The target is bS6, a protein of the small subunit of the bacterial ribosome. Its binding site lies across a sheet of strands and the adjoining loops, where greasy and aromatic side chains sit among charged ones.

Target sequence: MAENGRHEYELVYILHPDMDEEGILALNERLGQIVQEQQGEVTTTELWGRRTLAYPIQKHFEGHYVLHRFLLPPEATGEIDRFLRLNENVLRHLMLRLDK

The binder is a nanobody, numbered sequentially along its chain rather than by an antibody scheme.

Starting sequence: QVQLQESGGGLVQAGGSLRLSCAASGTDLRIFVAGWYRQAPGKERELVASIFTARGTKYADSVKGRFTISRDNAKNTVYLQMNSLKPEDTAVYYCAVSDDLEALLSGEFDYWGQGTQVTVSS

In silico complex, binder last:
């Protein structure tokens, strides 16, 4: 839902299977900080755990799945996208705007 | 190996409703994007709706407000509720899935069902 110039987004990302729990949590925290710095708010975090993929991503047959929902000004989505794209441990991500 | 079985198609009068089901076996669908496609004779397949989470959905403009995609992960099943059906909705409807998250937007799916016929008479 749009709220004070913010829209609701759902983000799923898949992390390198060799990341340990500490690394996953640190990445989740950093993403939350970026969302907050961009005048957003994380409303949901779900750790789906290590999952086997039907197709490999970058030669990996497994990955750690994380889901977030957050409120964010639409002009700031590029910053979230850039953070994930530049991180070597992020194999894939998808951001979807929920209030459309 | 992922296998998909559609059901729920049939003949219905304009203005009526149908509910399509797509049962999956051989995998846990939770991490898959699922979608429904349709193909009328002589036409290209077109994406009708796609879903990843209960709230992560996308619809073709032509069905928005009339069709609802949903999933039941406990039953490993994807549904398409079709209301206010029109003759233009007549097509073979296909269920499809992919574990490539981009499929939600691109509509490029890896595993397909055999299709179920929906015929809407005027």
């Amino acid at each position: 839902m749009a709220e004070n110039g913010r829209h609701e987004y759902e983000l799923v990302y898949i992390l390198h299977p060799d990341m340990d729990e500490e690394g996953i949590l640190a990445l989740n925290e950093r993403l939350g900080q970026i969302v907050q710095e961009q005048q957003g708010e994380v409303t949901t975090t779900e750790l789906w755990g290590r999952r086997t993929l039907a197709y490999p991503i970058q030669k990996h047959f497994e990955g750690h799945y994380v889901l977030h929902r957050f409120l964010l000004p639409p002009e700031a989505t590029g910053e979230i996208d850039r953070f994930l794209r530049l991180n070597e441990n992020v194999l894939r991500h998808l951001m979807l705007r929920l209030d459309k | 190996q992922v296998q998909l079985q559609e059901s729920g198609g049939g003949l219905v009068q304009a203005g009526g409703s149908l509910r399509l089901s797509c049962a999956a076996s051989g995998t846990d669908l939770r991490i898959f994007v699922a979608g429904w496609y349709r193909q009328a004779p002589g036409k290209e397949r077109e994406l009708v709706a796609s879903i990843f989470t209960a709230r992560g959905t996308k619809y073709a403009d032509s069905v928005k407000g009339r069709f609802t995609i949903s999933r039941d992960n406990a039953k490993n099943t994807v549904y398409l509720q079709m209301n206010s059906l029109k003759p233009e909705d007549t097509a073979v409807y296909y269920c499809a899935v992919s574990d490539d998250l981009e499929a939600l937007l691109s509509g490029e799916f890896d595993y397909w069902g055999q299709g179920t016929q929906v015929t809407v008479s005027s």

All three binding loops reach the target: CDR1 around W48 and R51, CDR2 around E8, E10 and V12, and CDR3 around Y55, R92 and L94. Every structure and outcome here is computed, with no experiment behind it. Each variant is built on the working design, meaning the best one so far, and compared with it.

## Variant 1: D28Y

The predicted affinity with D28Y trails that of the starting design. In CDR1, D28 forms a salt bridge with the target's R51. Tyrosine removes the negative charge, and the variant finds no reliable pose, which suggests that this pairing helps position the loop.

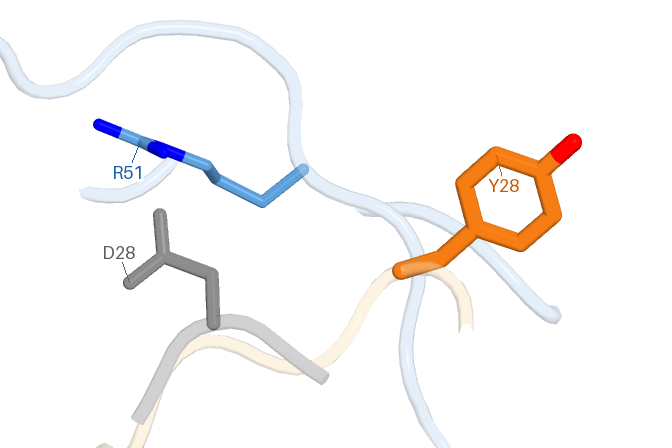
D28Y laid onto the earlier pose near R51, with the old side chain gray, the new one orange and target residues blue. The close-ups each come from a single predicted structure, whose polar contacts are dashed; the text follows the consensus of the predictions, so the two can differ.

## Variant 2: G56R+D99P

Against the working design, G56R+D99P likely ties on binding. In CDR2, the new arginine forms a salt bridge with the target's E10 and lies against L94 and L96. In CDR3, proline trades a hydrogen bond to the target's Y55 backbone for packing on L53, I57 and H60. The pose shifts, however, and the binder's L101 and L104 lose contacts with that same leucine pair. Gains and losses may cancel.

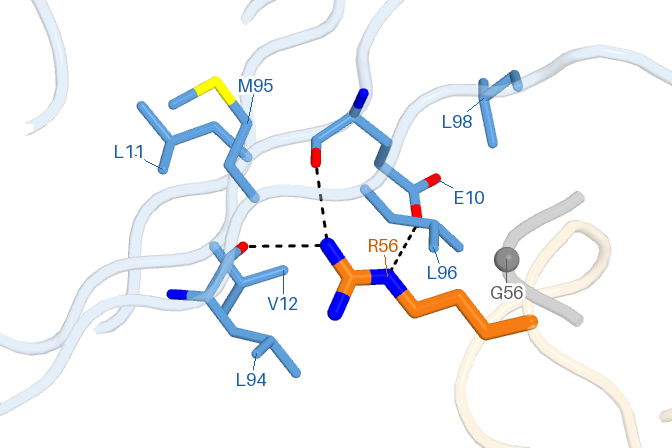
G56R with target residues including E10, L94 and L96.

## Variant 3: D99G

D99G is predicted to make the nanobody a better binder. Glycine gives up the hydrogen bond to the target's Y55 backbone and only grazes A54 and Y55. The binder's D100 now packs on Y55, while its Y111 no longer does. A more flexible CDR3 may settle more comfortably here. D99G joins the working design.

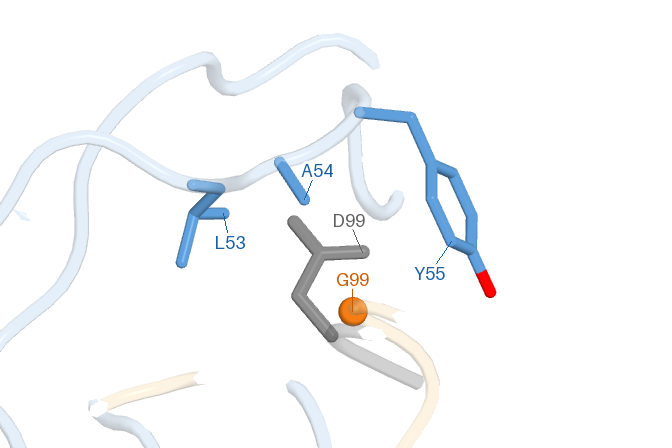
D99G beside the target's L53, A54 and Y55.

## Variant 4: F52Y

Under F52Y, modelled binding is far worse. F52 in CDR2 rests on the target's V12 and W48, and with tyrosine no dependable pose emerges. The only addition is a hydroxyl, which may be hard to accommodate against this greasy surface.

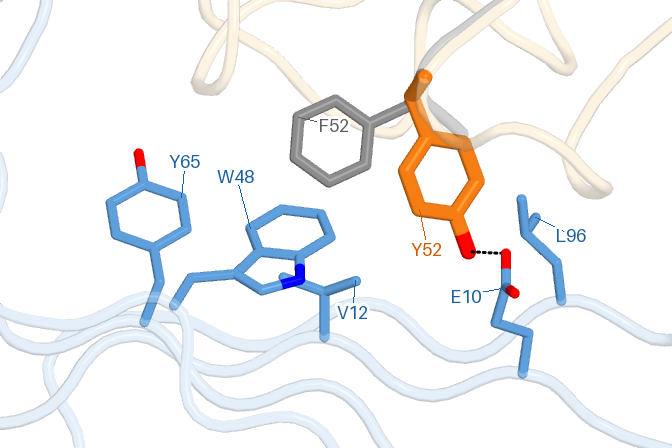
F52Y with target residues including V12 and W48.

## Variant 5: R30Q

Next to the working design, the R30Q variant is expected to bind better. R30 in CDR1 packs on the target's W48 but puts a positive charge near R51. Glutamine keeps the packing and replaces that probable repulsion with a hydrogen bond to R51. Although the binder's I31 loses contact with the target's L53, R30Q is carried forward.

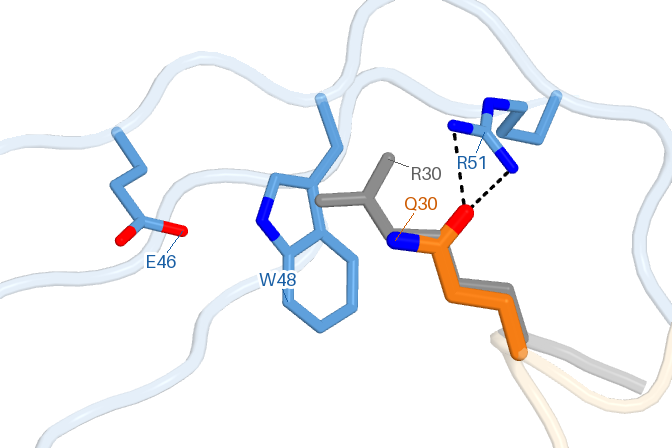
R30Q near the target's E46, W48 and R51.

## Variant 6: F52M+G99K

The computed affinity with F52M+G99K falls far below that of the working design. Methionine removes the ring lying on the target's V12 and W48, while lysine puts a long, charged side chain where glycine skimmed A54 and Y55. No convincing pose results, and either replacement could be responsible.

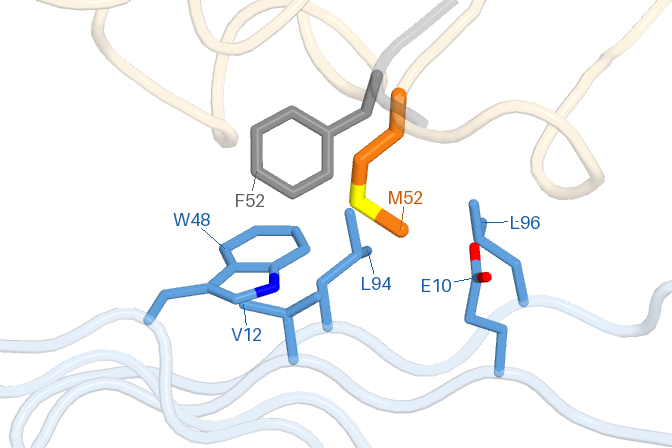
F52M with target residues including V12 and W48.

## Variant 7: Q30Y

Against the working design, Q30Y likely loses on binding by a wide margin. Tyrosine still hydrogen-bonds to the target's R51 and also packs against it, but glutamine's contact with W48 is gone. Both arginine and glutamine reach W48, so a slim, flexible side chain may fit here better than a rigid ring.

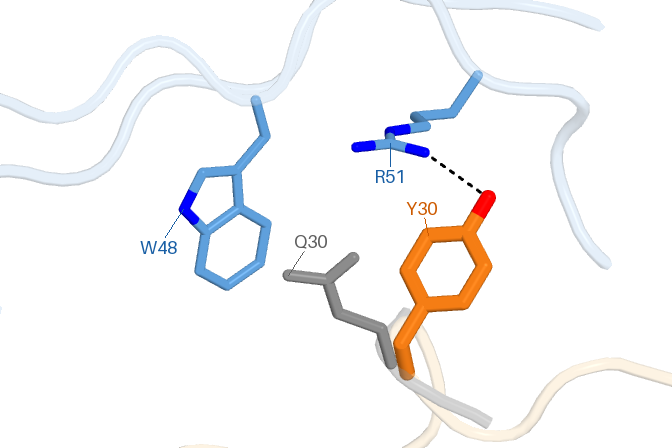
Q30Y beside the target's W48 and R51.

## Variant 8: D100G

D100G is predicted to leave the nanobody a poorer binder. D100 in CDR3 makes a salt bridge with the target's R92, whereas glycine merely brushes Y55. Leaving R92 without this acidic partner is a plausible cause.

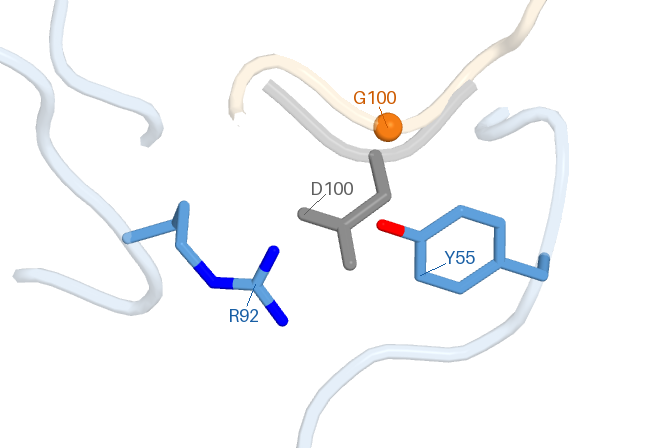
D100G near the target's Y55 and R92.

## Variant 9: D100R+L105P

Under D100R+L105P, predicted binding is about the same. Arginine gives up the salt bridge to the target's R92 and packs on Y55, but the binder's E102 steps in to pair with R92. Proline at 105 packs on the target's L94, which leucine was only grazing. Together with D100G, this hints that R92 benefits from an acidic partner, wherever in the loop it comes from.

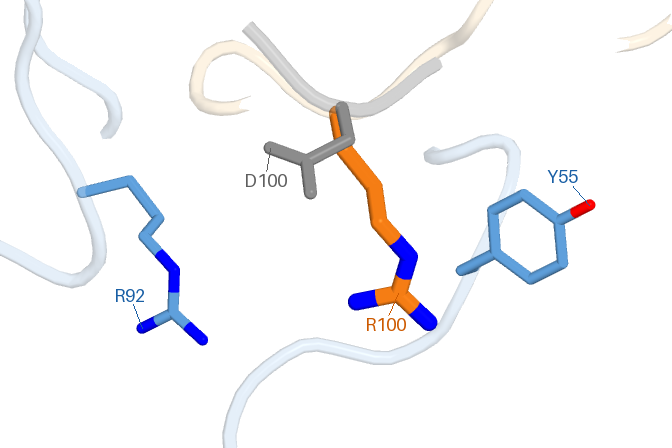
D100R near the target's Y55 and R92.

## Variant 10: T53L

Next to the working design, the T53L variant is expected to bind far worse. T53 in CDR2 hydrogen-bonds to the target's E10 and nestles against both E10 and W48. Leucine is larger and cannot make that bond, and no trustworthy pose is found. The spot seems to call for something small and polar.

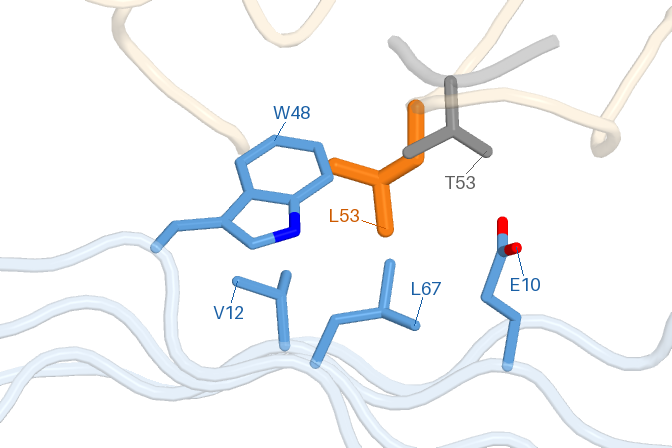
T53L with the target's E10, V12, W48 and L67.

## Variant 11: G56S+G107N

The predicted affinity with G56S+G107N exceeds that of the working design. Serine at 56 donates a hydrogen bond to the target's E10, which glycine hardly reached, and the binder's L105 gains packing on L96. Position 107 in CDR3 makes no lasting contact before or after. The new bond is an appealing explanation, but neither replacement is tested alone. Both are kept.

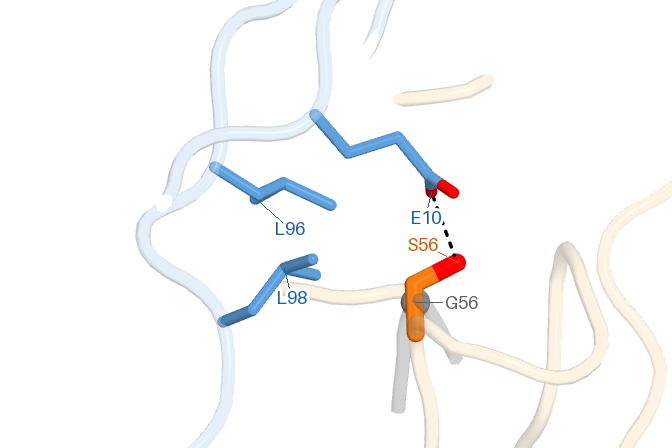
G56S near the target's E10, L96 and L98.

## Variant 12: F52L

Against the working design, F52L likely ties on binding. Leucine loses the ring's packing on the target's V12 and W48, making only glancing contact with V12 and L94. It preserves the greasy character, but the contacts do not explain why so little is lost. F52 stays.

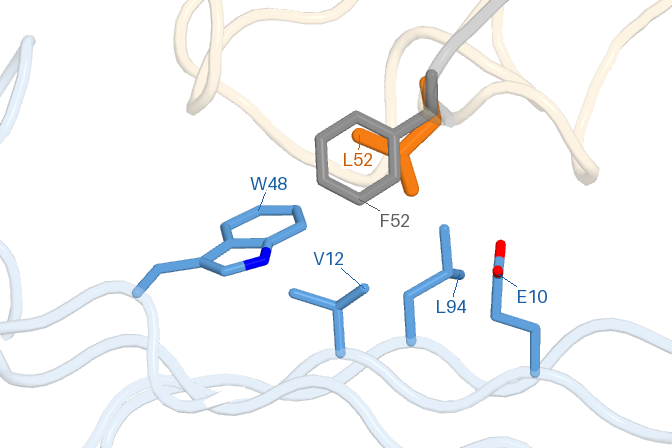
F52L with the target's E10, V12, W48 and L94.

## Variant 13: L104I+S106T

L104I+S106T is predicted to make the nanobody a better binder. Isoleucine packs on the target's L96 just as leucine did, and position 106 has no steady contact either way. The contacts offer no explanation, though both new side chains branch close to the backbone and might subtly shape CDR3. The pair enters the working design.

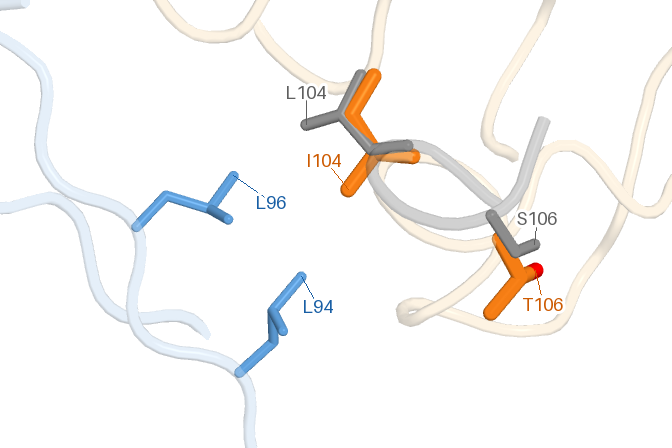
L104I+S106T near the target's L94 and L96.

## Variant 14: F32M+E108R

Under F32M+E108R, modelled binding is essentially unaffected. Methionine in CDR1 packs on the target's A54 as phenylalanine did, so this contact does not appear to need a ring. Position 108 in CDR3 stays out of regular contact with the target. Neither replacement is adopted.

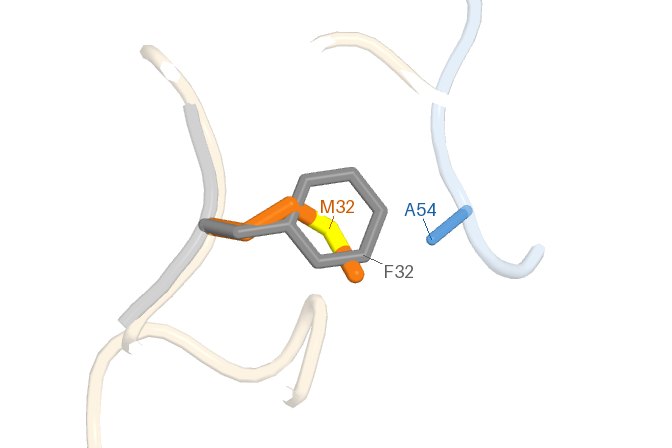
F32M beside the target's A54.

## Variant 15: E108R

Next to the working design, the E108R variant is expected to bind about equally well. Neither side chain engages the target consistently, which probably explains why reversing the charge matters so little. It also suggests that E108R was not masking a large effect of F32M. E108 stays.

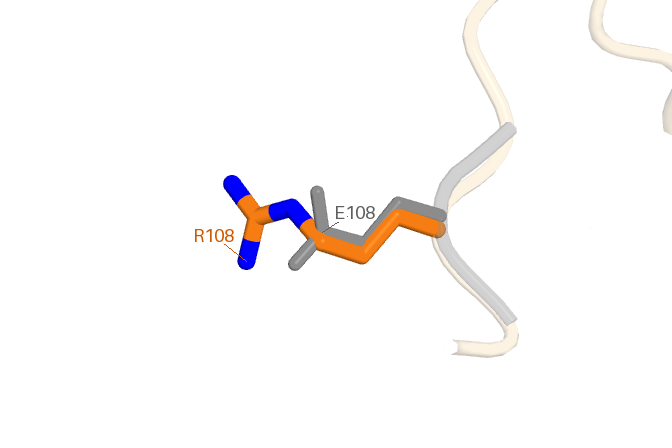
E108R, with no target residue close enough to draw.

## Variant 16: F52L+A103S

The computed affinity with F52L+A103S falls far short of the working design's. Leucine leaves the target's V12 and W48 and only skims L94 and L96, while position 103 has no steady contact. CDR1 rearranges: D28 and I31 lose the target's R51 and Q30 loses W48, although L29 picks up A54 and F32 picks up Y65. F52L was tolerated earlier, but before L104I+S106T, so the drop could reflect A103S, the changed background or a combination.

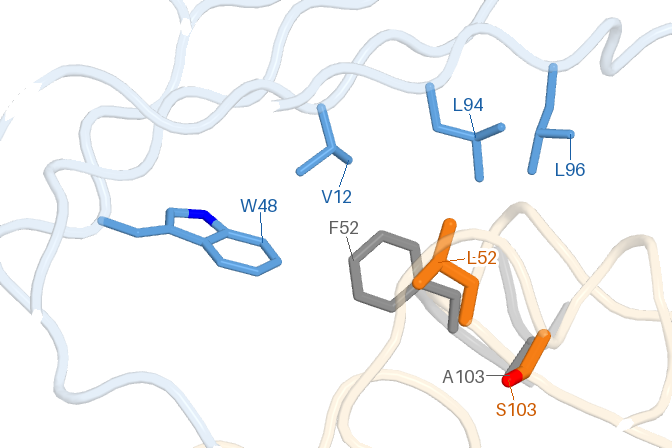
F52L+A103S with the target's V12, W48, L94 and L96.

## The resulting design

The best design is variant 13, carrying R30Q+G56S+D99G+L104I+S106T+G107N. It is predicted to bind far better than the starting nanobody, and its interface is modelled with confidence.

Final sequence: QVQLQESGGGLVQAGGSLRLSCAASGTDLQIFVAGWYRQAPGKERELVASIFTARSTKYADSVKGRFTISRDNAKNTVYLQMNSLKPEDTAVYYCAVSGDLEAILTNEFDYWGQGTQVTVSS

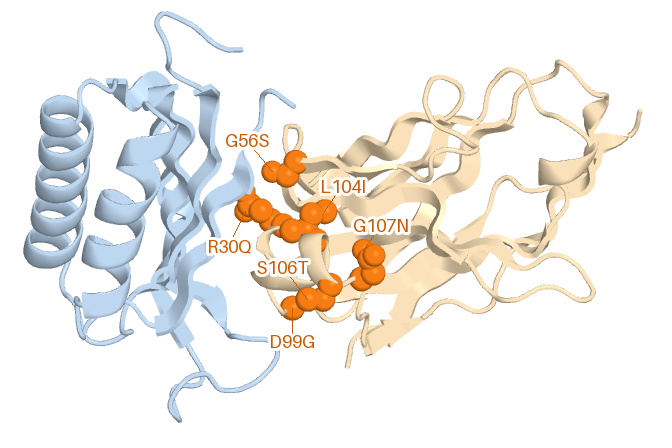
The final complex, with the target pale blue, the binder pale orange and the side chains that differ from the start as orange spheres.

## What this target wants

In CDR1, the predictions favor an acid at 28 and a neutral, flexible hydrogen-bonding side chain at 30, both facing the target's R51, with 30 also resting on W48. Tyrosine is disfavored at both positions, and glutamine beats arginine at 30.

In CDR2, they favor phenylalanine at 52 over the target's V12 and W48. Tyrosine fares badly there, and leucine holds up in only one of two settings. The target's E10 is well served by small hydroxyl side chains: threonine at 53, where leucine should be avoided, and probably serine at 56. The binder's R55 pairs with E8, though it is never varied.

In CDR3, they favor glycine at 99 and an acidic partner for the target's R92, supplied in the final design by both D100 and E102. Greasy side chains at 101, 104 and 105 cover the target's V12, I14, L94 and L96. Positions that make no steady contact still deserve care: 108 tolerates a charge reversal, but 103, 106 and 107 each change in variants whose predicted binding moves.